# Mutating a nanobody against the ribosomal protein uS15

The target is small ribosomal subunit protein uS15 from *Mycoplasmoides gallisepticum*.

Target sequence: MALSKDKKTEIIKKFQKNDADVGSVFVQVAVLTEEIKLLTEHLLKNKKDFISKRGLYTKVSKRKNLLNYLKQNDLNAYRNLISELELRHS

Starting nanobody, numbered sequentially along the chain: QVQLQESGGGLVQAGGSLRLSCAASGSISSFFFVGWYRQAPGKQRELVAVIVYLIHNAADSVKGRFTISRDNAKNTVYLQMDSLRPEDTAVYYCNADKFPGGDTEYWGQGTQVTVSS

Computed backbone of the complex, before any changes:
């Protein structure tokens, strides 16, 4: 499932930072979150896609690093992003 | 080496509930991928629910009925199975993968779930 341009724009609009590094982190985490969701749905539908599992790990690791960066540099942005992306259950 | 131990399987009437547990010998945070698979007689093993870091998902056939969760304090992953149906009868396997490379994927021995109509 591809991420819509309207949804991307909505997320960026809700989360605005004057620091370009923080803003880029927000977008990268949002895109990675949607990509991870799509890969898990693919795995649940297809029994033998080991390539998706490797790609999944790479995206999870990258997102984790970006989230740690955001948490260290702007805790409020981190909390807002986690809430907006619903990372708790899905 | 990580060891996975499933428990909680058994015989249950249709419409009933079971909670499967998978205890890991190491920290649950070291697992990027934790999943429950099942294999019914004569069928291929299928993934039914997964946790990937902060994302939880389940197969369409069990969405709304099965919930995967974890308890970091207990190093345990759960599969709460509600509204069980005879077609859910299978051996359920816990699977965990710490990181890709082929040598960090672990499986439990399986626990039988039998749903009588």
């Amino acid at each position: 499932m591809a991420l819509s341009k309207d949804k991307k724009t909505e997320i960026i609009k809700k989360f605005q930072k004057n620091d370009a590094d923080v803003g880029s982190v927000f977008v990268q985490v949002a895109v990675l979150t949607e990509e991870i969701k799509l890969l898990t749905e693919h795995l649940l539908k297809n029994k033998k896609d080991f390539i998706s599992k490797r790609g999944l790990y790479t995206k999870v690791s990258k997102r984790k690093n970006l989230l740690n960066y955001l948490k260290q540099n702007d805790l409020n942005a981190y909390r807002n992003l986690i809430s907006e992306l619903e990372l708790r259950h899905s | 080496q990580v060891q996975l131990q499933e428990s909680g399987g058994g015989l249950v009437q249709a419409g009933g509930s079971l909670r499967l547990s998978c205890a890991a010998s190491g920290s649950i945070s070291s697992f990027f991928f934790v999943g429950w698979y099942r294999q019914a007689p004569g069928k291929q093993r299928e993934l039914v629910a997964v946790i990937v870091y902060l994302i939880h998902n389940a197969a369409d056939s069990v969405k709304g009925r099965f919930t995967i969760s974890r308890d970091n304090a207990k190093n345990t992953v759960y599969l709460q199975m509600d509204s069980l149906r005879p077609e859910d009868t299978a051996v359920y396997y816990c699977n965990a993968d710490k990181f890709p490379g082929g040598d960090t994927e672990y499986w439990g021995q399986g626990t039988q779930v039998t749903v009588s109509s």

Every structure and binding outcome described here is a computed estimate, and none has been measured in the laboratory.

## p.Val50Leu/p.Val52Leu/p.Asn57Arg

The p.Val50Leu/p.Val52Leu/p.Asn57Arg mutant is predicted to be strongly damaging, so the starting design remains the running best. All three residues sit in CDR2. In the starting design, Val52 lies against the target's Thr40 and Leu56, Asn57 hydrogen-bonds to Thr40 and rests on Leu44, and Val50 makes only light contact nearby. The mutant has no reliable predicted placement, so its new contacts can't be read. Three larger side chains at once may simply be too bulky here.

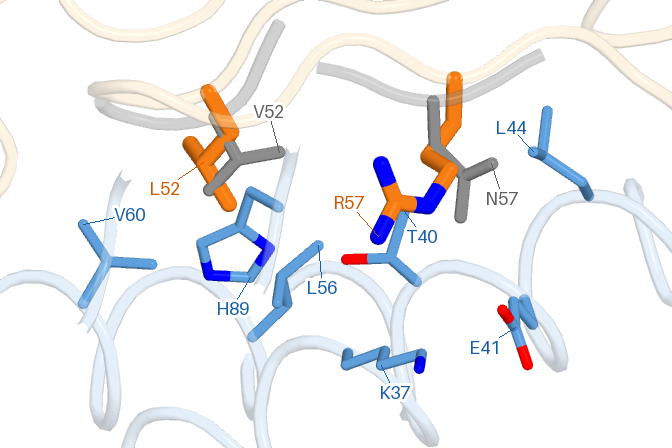
Close-up of p.Val52Leu and p.Asn57Arg, with the old side chains in gray, the new ones in orange and target residues including Thr40, Glu41, Leu44 and Leu56 in blue. Dashes in these pictures mark polar contacts in a single prediction; a bond that most other predictions lack is treated as absent in the text.

## p.Phe32Leu/p.Phe33Tyr/p.Phe99Tyr

Changing three phenylalanines together, p.Phe32Leu/p.Phe33Tyr/p.Phe99Tyr is predicted to be strongly damaging and is dropped. Phe32 and Phe33 belong to CDR1, Phe99 to CDR3. Before the change, Phe32 covers the target's Lys53, Leu56 and Tyr57, Phe33 touches Lys53, and Phe99 meets Tyr57. The model finds no dependable pose for the mutant. Losing the aromatic ring at position 32 may contribute, but the three mutations can't be separated.

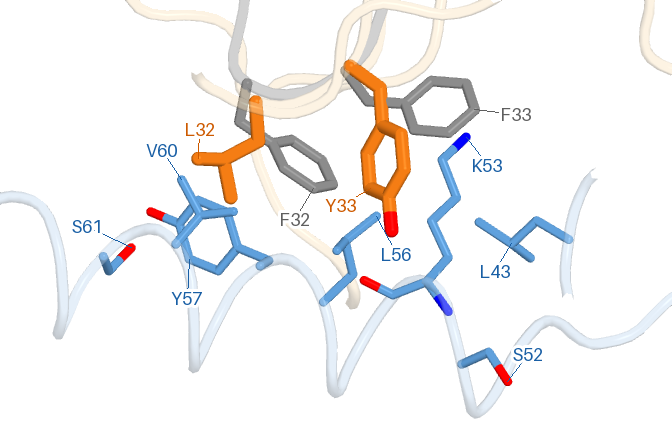
Close-up of p.Phe32Leu and p.Phe33Tyr, laid onto the earlier design's pose, near target residues Lys53, Leu56, Tyr57 and Val60.

## p.Phe32Met/p.Ile55Asp/p.Phe99Ile

The p.Phe32Met/p.Ile55Asp/p.Phe99Ile mutant is predicted to be damaging, and the running best stands. Met32 keeps the target's Tyr57 and reaches Val60 and Ser61, but leaves Lys53 and Leu56. In CDR2, Ile55 had rested on Ile36, Lys37 and Arg63; Asp55 swaps that packing for a salt bridge with Arg63. Ile99 still meets Tyr57. Elsewhere, Asn57 loses its hydrogen bond to Thr40. The new ion pair probably doesn't repay the contacts lost around it.

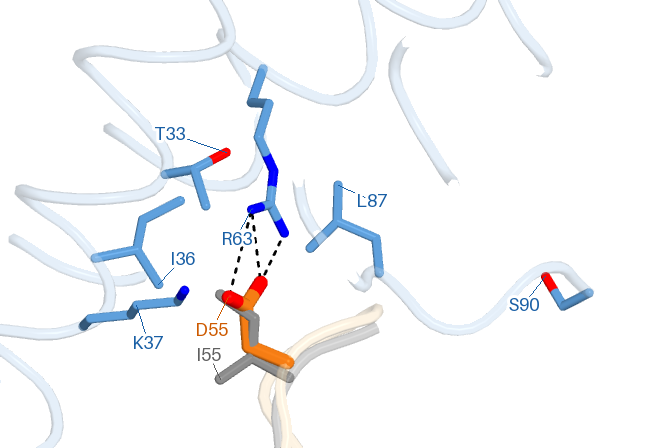
Close-up of p.Ile55Asp near target residues Ile36, Lys37 and Arg63.

## p.His56Asp/p.Asn57Arg

For p.His56Asp/p.Asn57Arg, the expected effect is damaging, and neither mutation is kept. His56, in CDR2, had packed against the target's Arg88, whereas Asp56 finds no lasting partner. Arg57 gives up the hydrogen bond to Thr40 and the contact with Leu44. In return it forms a salt bridge with Glu41, but it also lies close to Lys37. Repulsion between those two positive charges may offset the gain.

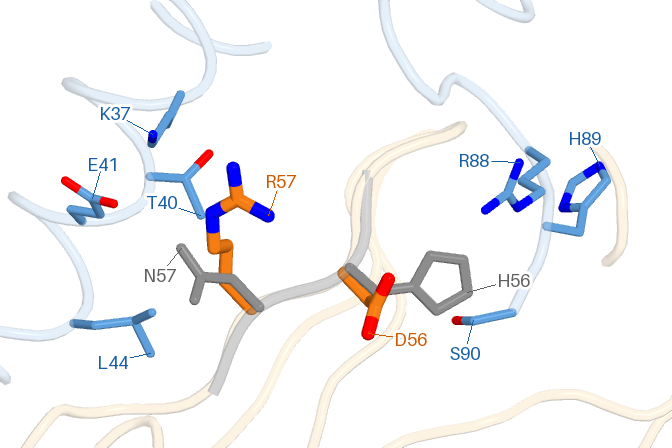
Close-up of p.Asn57Arg and p.His56Asp near target residues Lys37, Thr40, Glu41 and Arg88.

## p.Phe33Pro/p.Tyr53Phe/p.Ile55Arg

The p.Phe33Pro/p.Tyr53Phe/p.Ile55Arg mutant is predicted to be strongly damaging and is discarded. Phe33 had touched the target's Lys53, Tyr53 of CDR2 had packed on Val60 and Lys64, and Ile55 had covered Ile36, Lys37 and Arg63. No trustworthy placement emerges for the mutant. An arginine at position 55 would bring positive charge toward Lys37 and Arg63, a likely source of repulsion, though the other two mutations may matter as well.

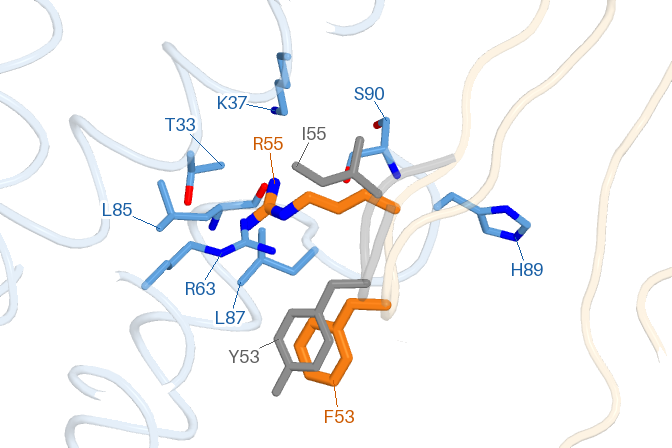
Close-up of p.Ile55Arg and p.Tyr53Phe, laid onto the earlier design's pose, near target residues Lys37, Arg63 and Leu87.

## p.Leu54Glu/p.His56Asp/p.Phe99Leu

Together, p.Leu54Glu/p.His56Asp/p.Phe99Leu are predicted to be damaging, so the running best doesn't change. Leu54, in CDR2, had only skimmed the target around Arg63 and Arg88; Glu54 forms a salt bridge with Arg63. Asp56 loses His56's contact with Arg88, while Leu99 still packs against Tyr57. These contacts don't clearly explain the result, since one clear gain sits beside one clear loss.

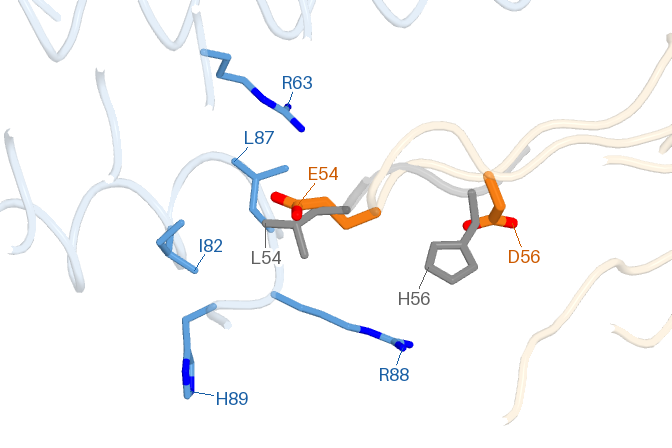
Close-up of p.Leu54Glu and p.His56Asp near target residues Arg63, Leu87 and Arg88.

## p.Leu54Asp/p.Ile55Val/p.Asn57Lys

The p.Leu54Asp/p.Ile55Val/p.Asn57Lys mutant is predicted to be neutral, and it isn't carried forward. Asp54 forms a salt bridge with the target's Arg63. Lys57 trades the hydrogen bond to Thr40 for a salt bridge with Glu41 and still packs on Thr40 and Leu44. Val55, shorter than isoleucine, makes only light contact with Ile36, Thr40 and Arg63, and Val52 loses Thr40. The new charge pairs may roughly balance the weaker packing.

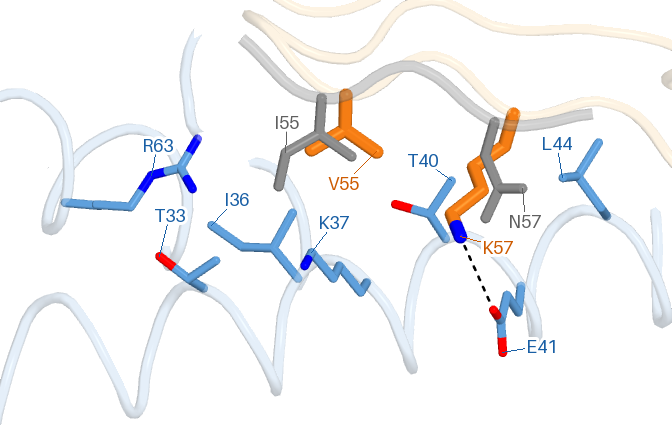
Close-up of p.Asn57Lys and p.Ile55Val near target residues Ile36, Thr40, Glu41 and Leu44.

## p.Tyr53Asp/p.Leu54Gly/p.Asn57Ala

The p.Tyr53Asp/p.Leu54Gly/p.Asn57Ala mutant is predicted to be advantageous and becomes the running best. Tyr53 had packed on the target's Val60 and Lys64. Asp53 keeps Val60 and gains Arg63 twice over, through a salt bridge and a hydrogen bond from its own backbone. Gly54 and Ala57 touch the target only lightly, and the hydrogen bond from position 57 to Thr40 is gone. The opposite charges of Asp53 and Arg63 offer a plausible reason, although the three mutations arrive together.

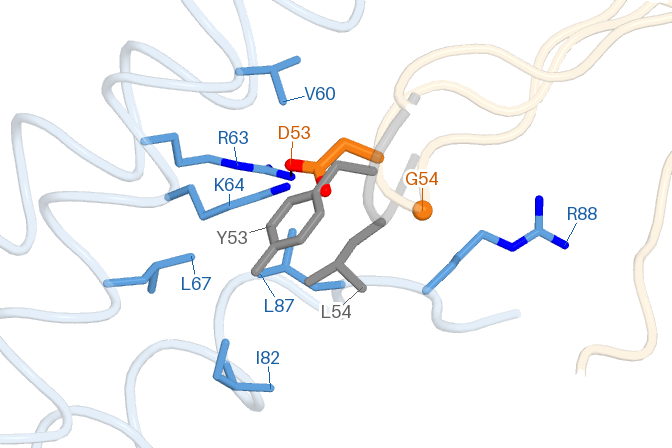
Close-up of p.Tyr53Asp and p.Leu54Gly near target residues Val60, Arg63, Lys64 and Arg88.

## p.Phe32Leu/p.Gly54Tyr/p.His56Glu

On the new background, p.Phe32Leu/p.Gly54Tyr/p.His56Glu is predicted to be strongly damaging and is rejected. Phe32 now spans the target's Lys53, Leu56, Tyr57 and Val60, while Gly54 and His56 each lightly touch Arg88. The mutant's pose is too uncertain to interpret. One possibility is that a bulky tyrosine fits poorly where glycine had been, but the loss of Phe32 could matter equally.

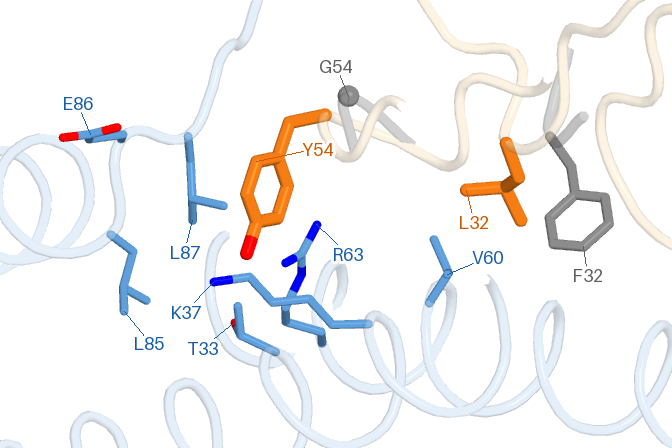
Close-up of p.Phe32Leu and p.Gly54Tyr near target residues Val60, Arg63 and Leu87.

## p.Ile55Ala/p.Asp97Glu/p.Gly101Asp

The p.Ile55Ala/p.Asp97Glu/p.Gly101Asp mutant is predicted to be advantageous, and all three mutations are carried forward. Ala55 still meets the target's Ile36 but releases Lys37. In CDR3, Glu97 preserves the salt bridge that Asp97 made with Lys53, and position 101 has no steady contact before or after. Nearby, Ala57 now packs on Glu41 and Leu44, while Glu105 loses its salt bridge with Lys53. The smaller side chain at 55 may let CDR2 settle better, but the contacts don't settle the question.

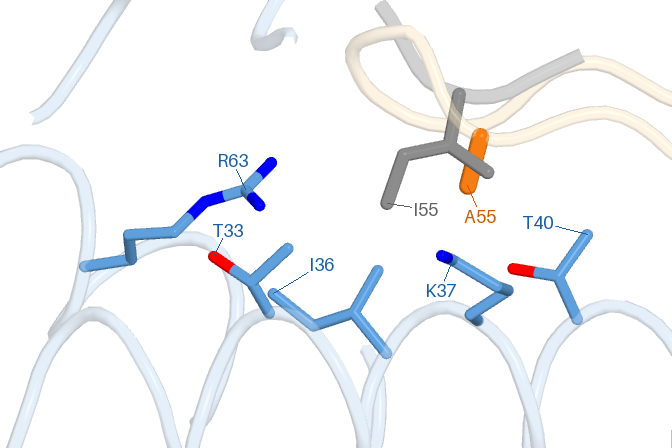
Close-up of p.Ile55Ala near target residues Ile36, Lys37 and Thr40.

## p.Phe32Ala/p.Val52Ala/p.Ala55Tyr

The p.Phe32Ala/p.Val52Ala/p.Ala55Tyr mutant is predicted to be strongly damaging, leaving the running best in place. Phe32 and Val52 both pack on the target's Leu56, and Ala55 rests on Ile36. The prediction gives no firm pose for the mutant. Trimming two hydrophobic side chains that share Leu56 probably costs contact area, while Tyr55 adds bulk a short way off.

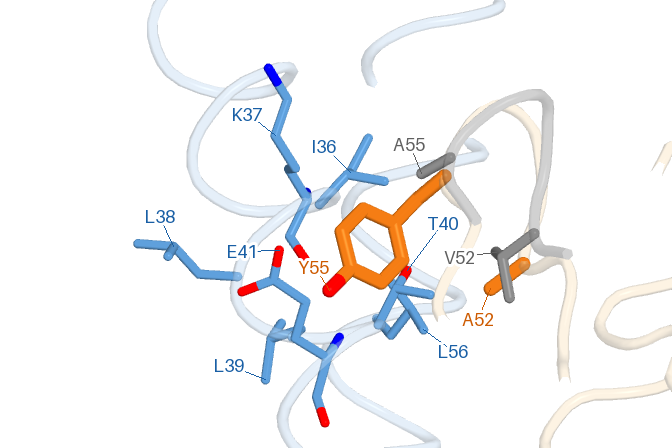
Close-up of p.Ala55Tyr and p.Val52Ala, laid onto the earlier design's pose, near target residues Ile36, Thr40 and Leu56.

## p.Phe33Leu/p.Gly54Asp

The p.Phe33Leu/p.Gly54Asp mutant is predicted to be advantageous and becomes the running best. Phe33 had packed on the target's Leu43 and Lys53; Leu33 rests on Lys47 instead. Gly54 had no steady partner, whereas Asp54 forms a salt bridge with Arg63. Asp53 loses its backbone hydrogen bond to Arg63 in the process. A second acid facing that arginine is a reasonable explanation, but the effect of Leu33 isn't isolated.

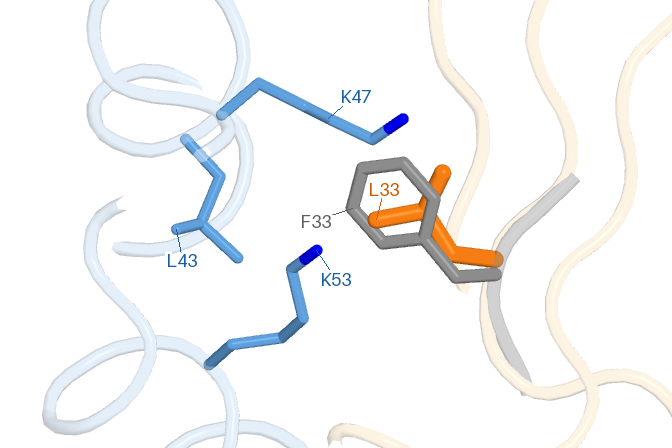
Close-up of p.Phe33Leu near target residues Leu43, Lys47 and Lys53.

## p.Phe32Leu/p.Asp54Thr/p.Ala55Lys

The p.Phe32Leu/p.Asp54Thr/p.Ala55Lys mutant is predicted to be strongly damaging and goes no further. Leu32 holds on to the target's Leu56 and Tyr57 but loses Lys53. Thr54 can't replace Asp54's salt bridge with Arg63. Lys55 packs on Ile36 and Lys37, giving up Thr40. Removing a negative charge and adding a positive one likely suits this basic part of the target poorly.

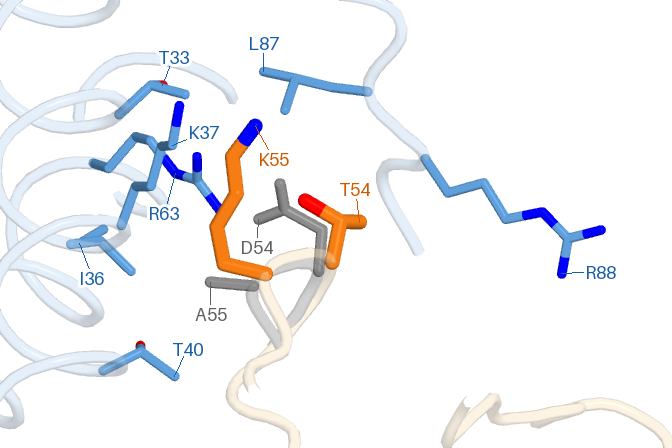
Close-up of p.Ala55Lys and p.Asp54Thr near target residues Ile36, Lys37 and Arg63.

## p.Phe32Lys/p.Ala58Pro/p.Pro100Glu

With p.Phe32Lys/p.Ala58Pro/p.Pro100Glu, the predicted effect is strongly damaging, and the running best is unchanged. Lys32 retains only the target's Tyr57 from the trio that Phe32 covered. In CDR3, Pro100 had packed on Lys53, Arg54 and Tyr57, but Glu100 has no steady contact. Pro58 grazes Leu44 much as Ala58 did. Losing hydrophobic surface at both 32 and 100 probably outweighs a new hydrogen bond from Glu97 to Tyr57.

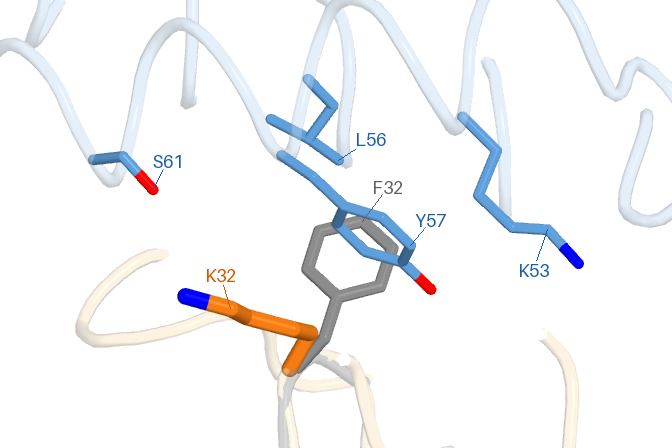
Close-up of p.Phe32Lys near target residues Lys53, Leu56 and Tyr57.

## p.Phe32Leu/p.Ala55Ile/p.Asp101Ser

The p.Phe32Leu/p.Ala55Ile/p.Asp101Ser mutant is predicted to be damaging and is set aside. Leu32 touches the target's Leu56, Tyr57 and Val60, but not Lys53. Ile55 reaches Thr33, Ile36 and Lys37 while losing Thr40, and Ser101 drops a faint contact with Phe50. Leu33 also leaves Lys47, and Asp53 leaves Val60. The larger isoleucine may disturb its neighbors, although Leu32 could be responsible too.

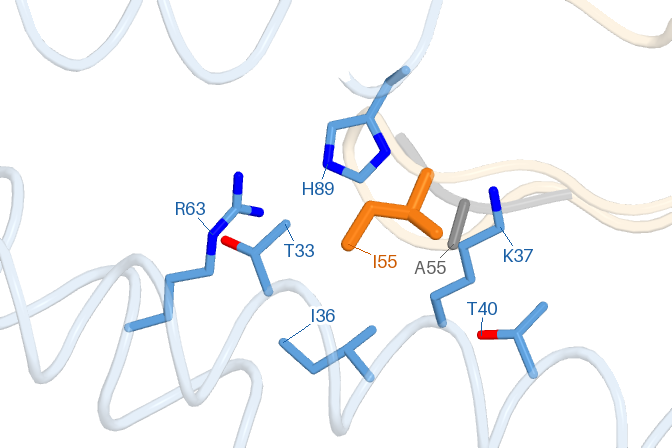
Close-up of p.Ala55Ile near target residues Thr33, Ile36, Lys37 and Thr40.

## p.His56Thr/p.Ala58Tyr/p.Phe99Gly

The p.His56Thr/p.Ala58Tyr/p.Phe99Gly mutant is predicted to be neutral, so the running best is retained. Thr56 and Tyr58 make only light contacts, as His56 and Ala58 did. Gly99 reduces Phe99's packing on the target's Tyr57 to a faint touch. Meanwhile, Asp101 gains a salt bridge with Arg54, which may compensate for the lost ring.

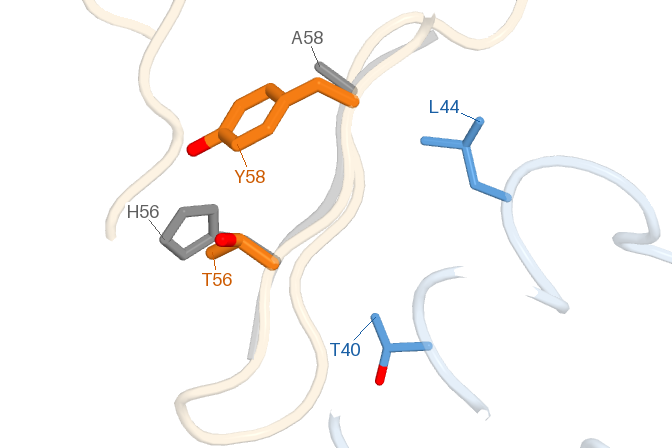
Close-up of p.His56Thr and p.Ala58Tyr near target residues Thr40 and Leu44.

## The overall best design

The overall best is the p.Phe33Leu/p.Gly54Asp mutant, built on the two earlier advantageous sets. Relative to the start, it carries p.Phe33Leu/p.Tyr53Asp/p.Leu54Asp/p.Ile55Ala/p.Asn57Ala/p.Asp97Glu/p.Gly101Asp. It is predicted to be a large improvement, with moderate confidence in the interface.

Final sequence: QVQLQESGGGLVQAGGSLRLSCAASGSISSFFLVGWYRQAPGKQRELVAVIVDDAHAAADSVKGRFTISRDNAKNTVYLQMDSLRPEDTAVYYCNAEKFPDGDTEYWGQGTQVTVSS

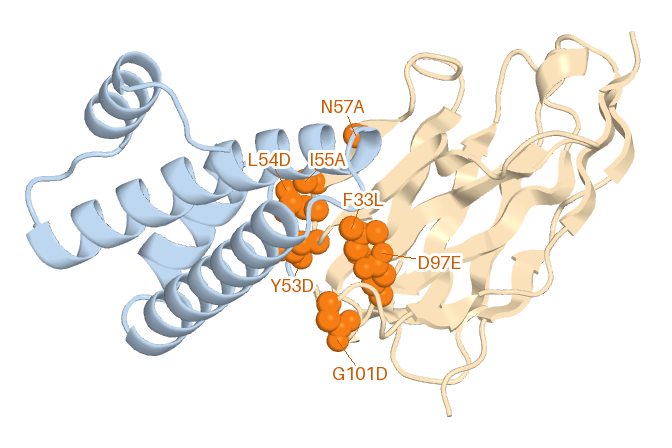
The whole final complex, with the target in pale blue, the binder in pale orange and the side chains that differ from the start as orange spheres.

## What this target wants from a binder

The predictions favor hydrophobic contacts flanked by negative charge. Phe32 is the clearest anchor, covering the target's Lys53, Leu56 and Tyr57. Every mutant that replaces it, with leucine, methionine, alanine or lysine, is predicted to do worse, though always alongside other mutations. Val52, against Thr40 and Leu56, and Pro100, against Lys53, Arg54 and Tyr57, also look worth keeping.

Acids suit the target's basic residues. Asp53 and Asp54 face Arg63, and Glu97 pairs with Lys47 and Lys53. Yet a salt bridge alone is no guarantee: acids at 54 in the original background are predicted to be neutral or damaging in combination.

Small side chains are favored at 55 and 57, where alanine sits in the best design. At 55, avoid lysine and arginine near Lys37 and Arg63, and be wary of tyrosine's bulk. At 57, lysine appears in a neutral mutant, but arginine only in damaging ones. Leucine is favored at 33, where it rests on Lys47. Position 99 seems more forgiving, since even glycine is tolerated in one combination.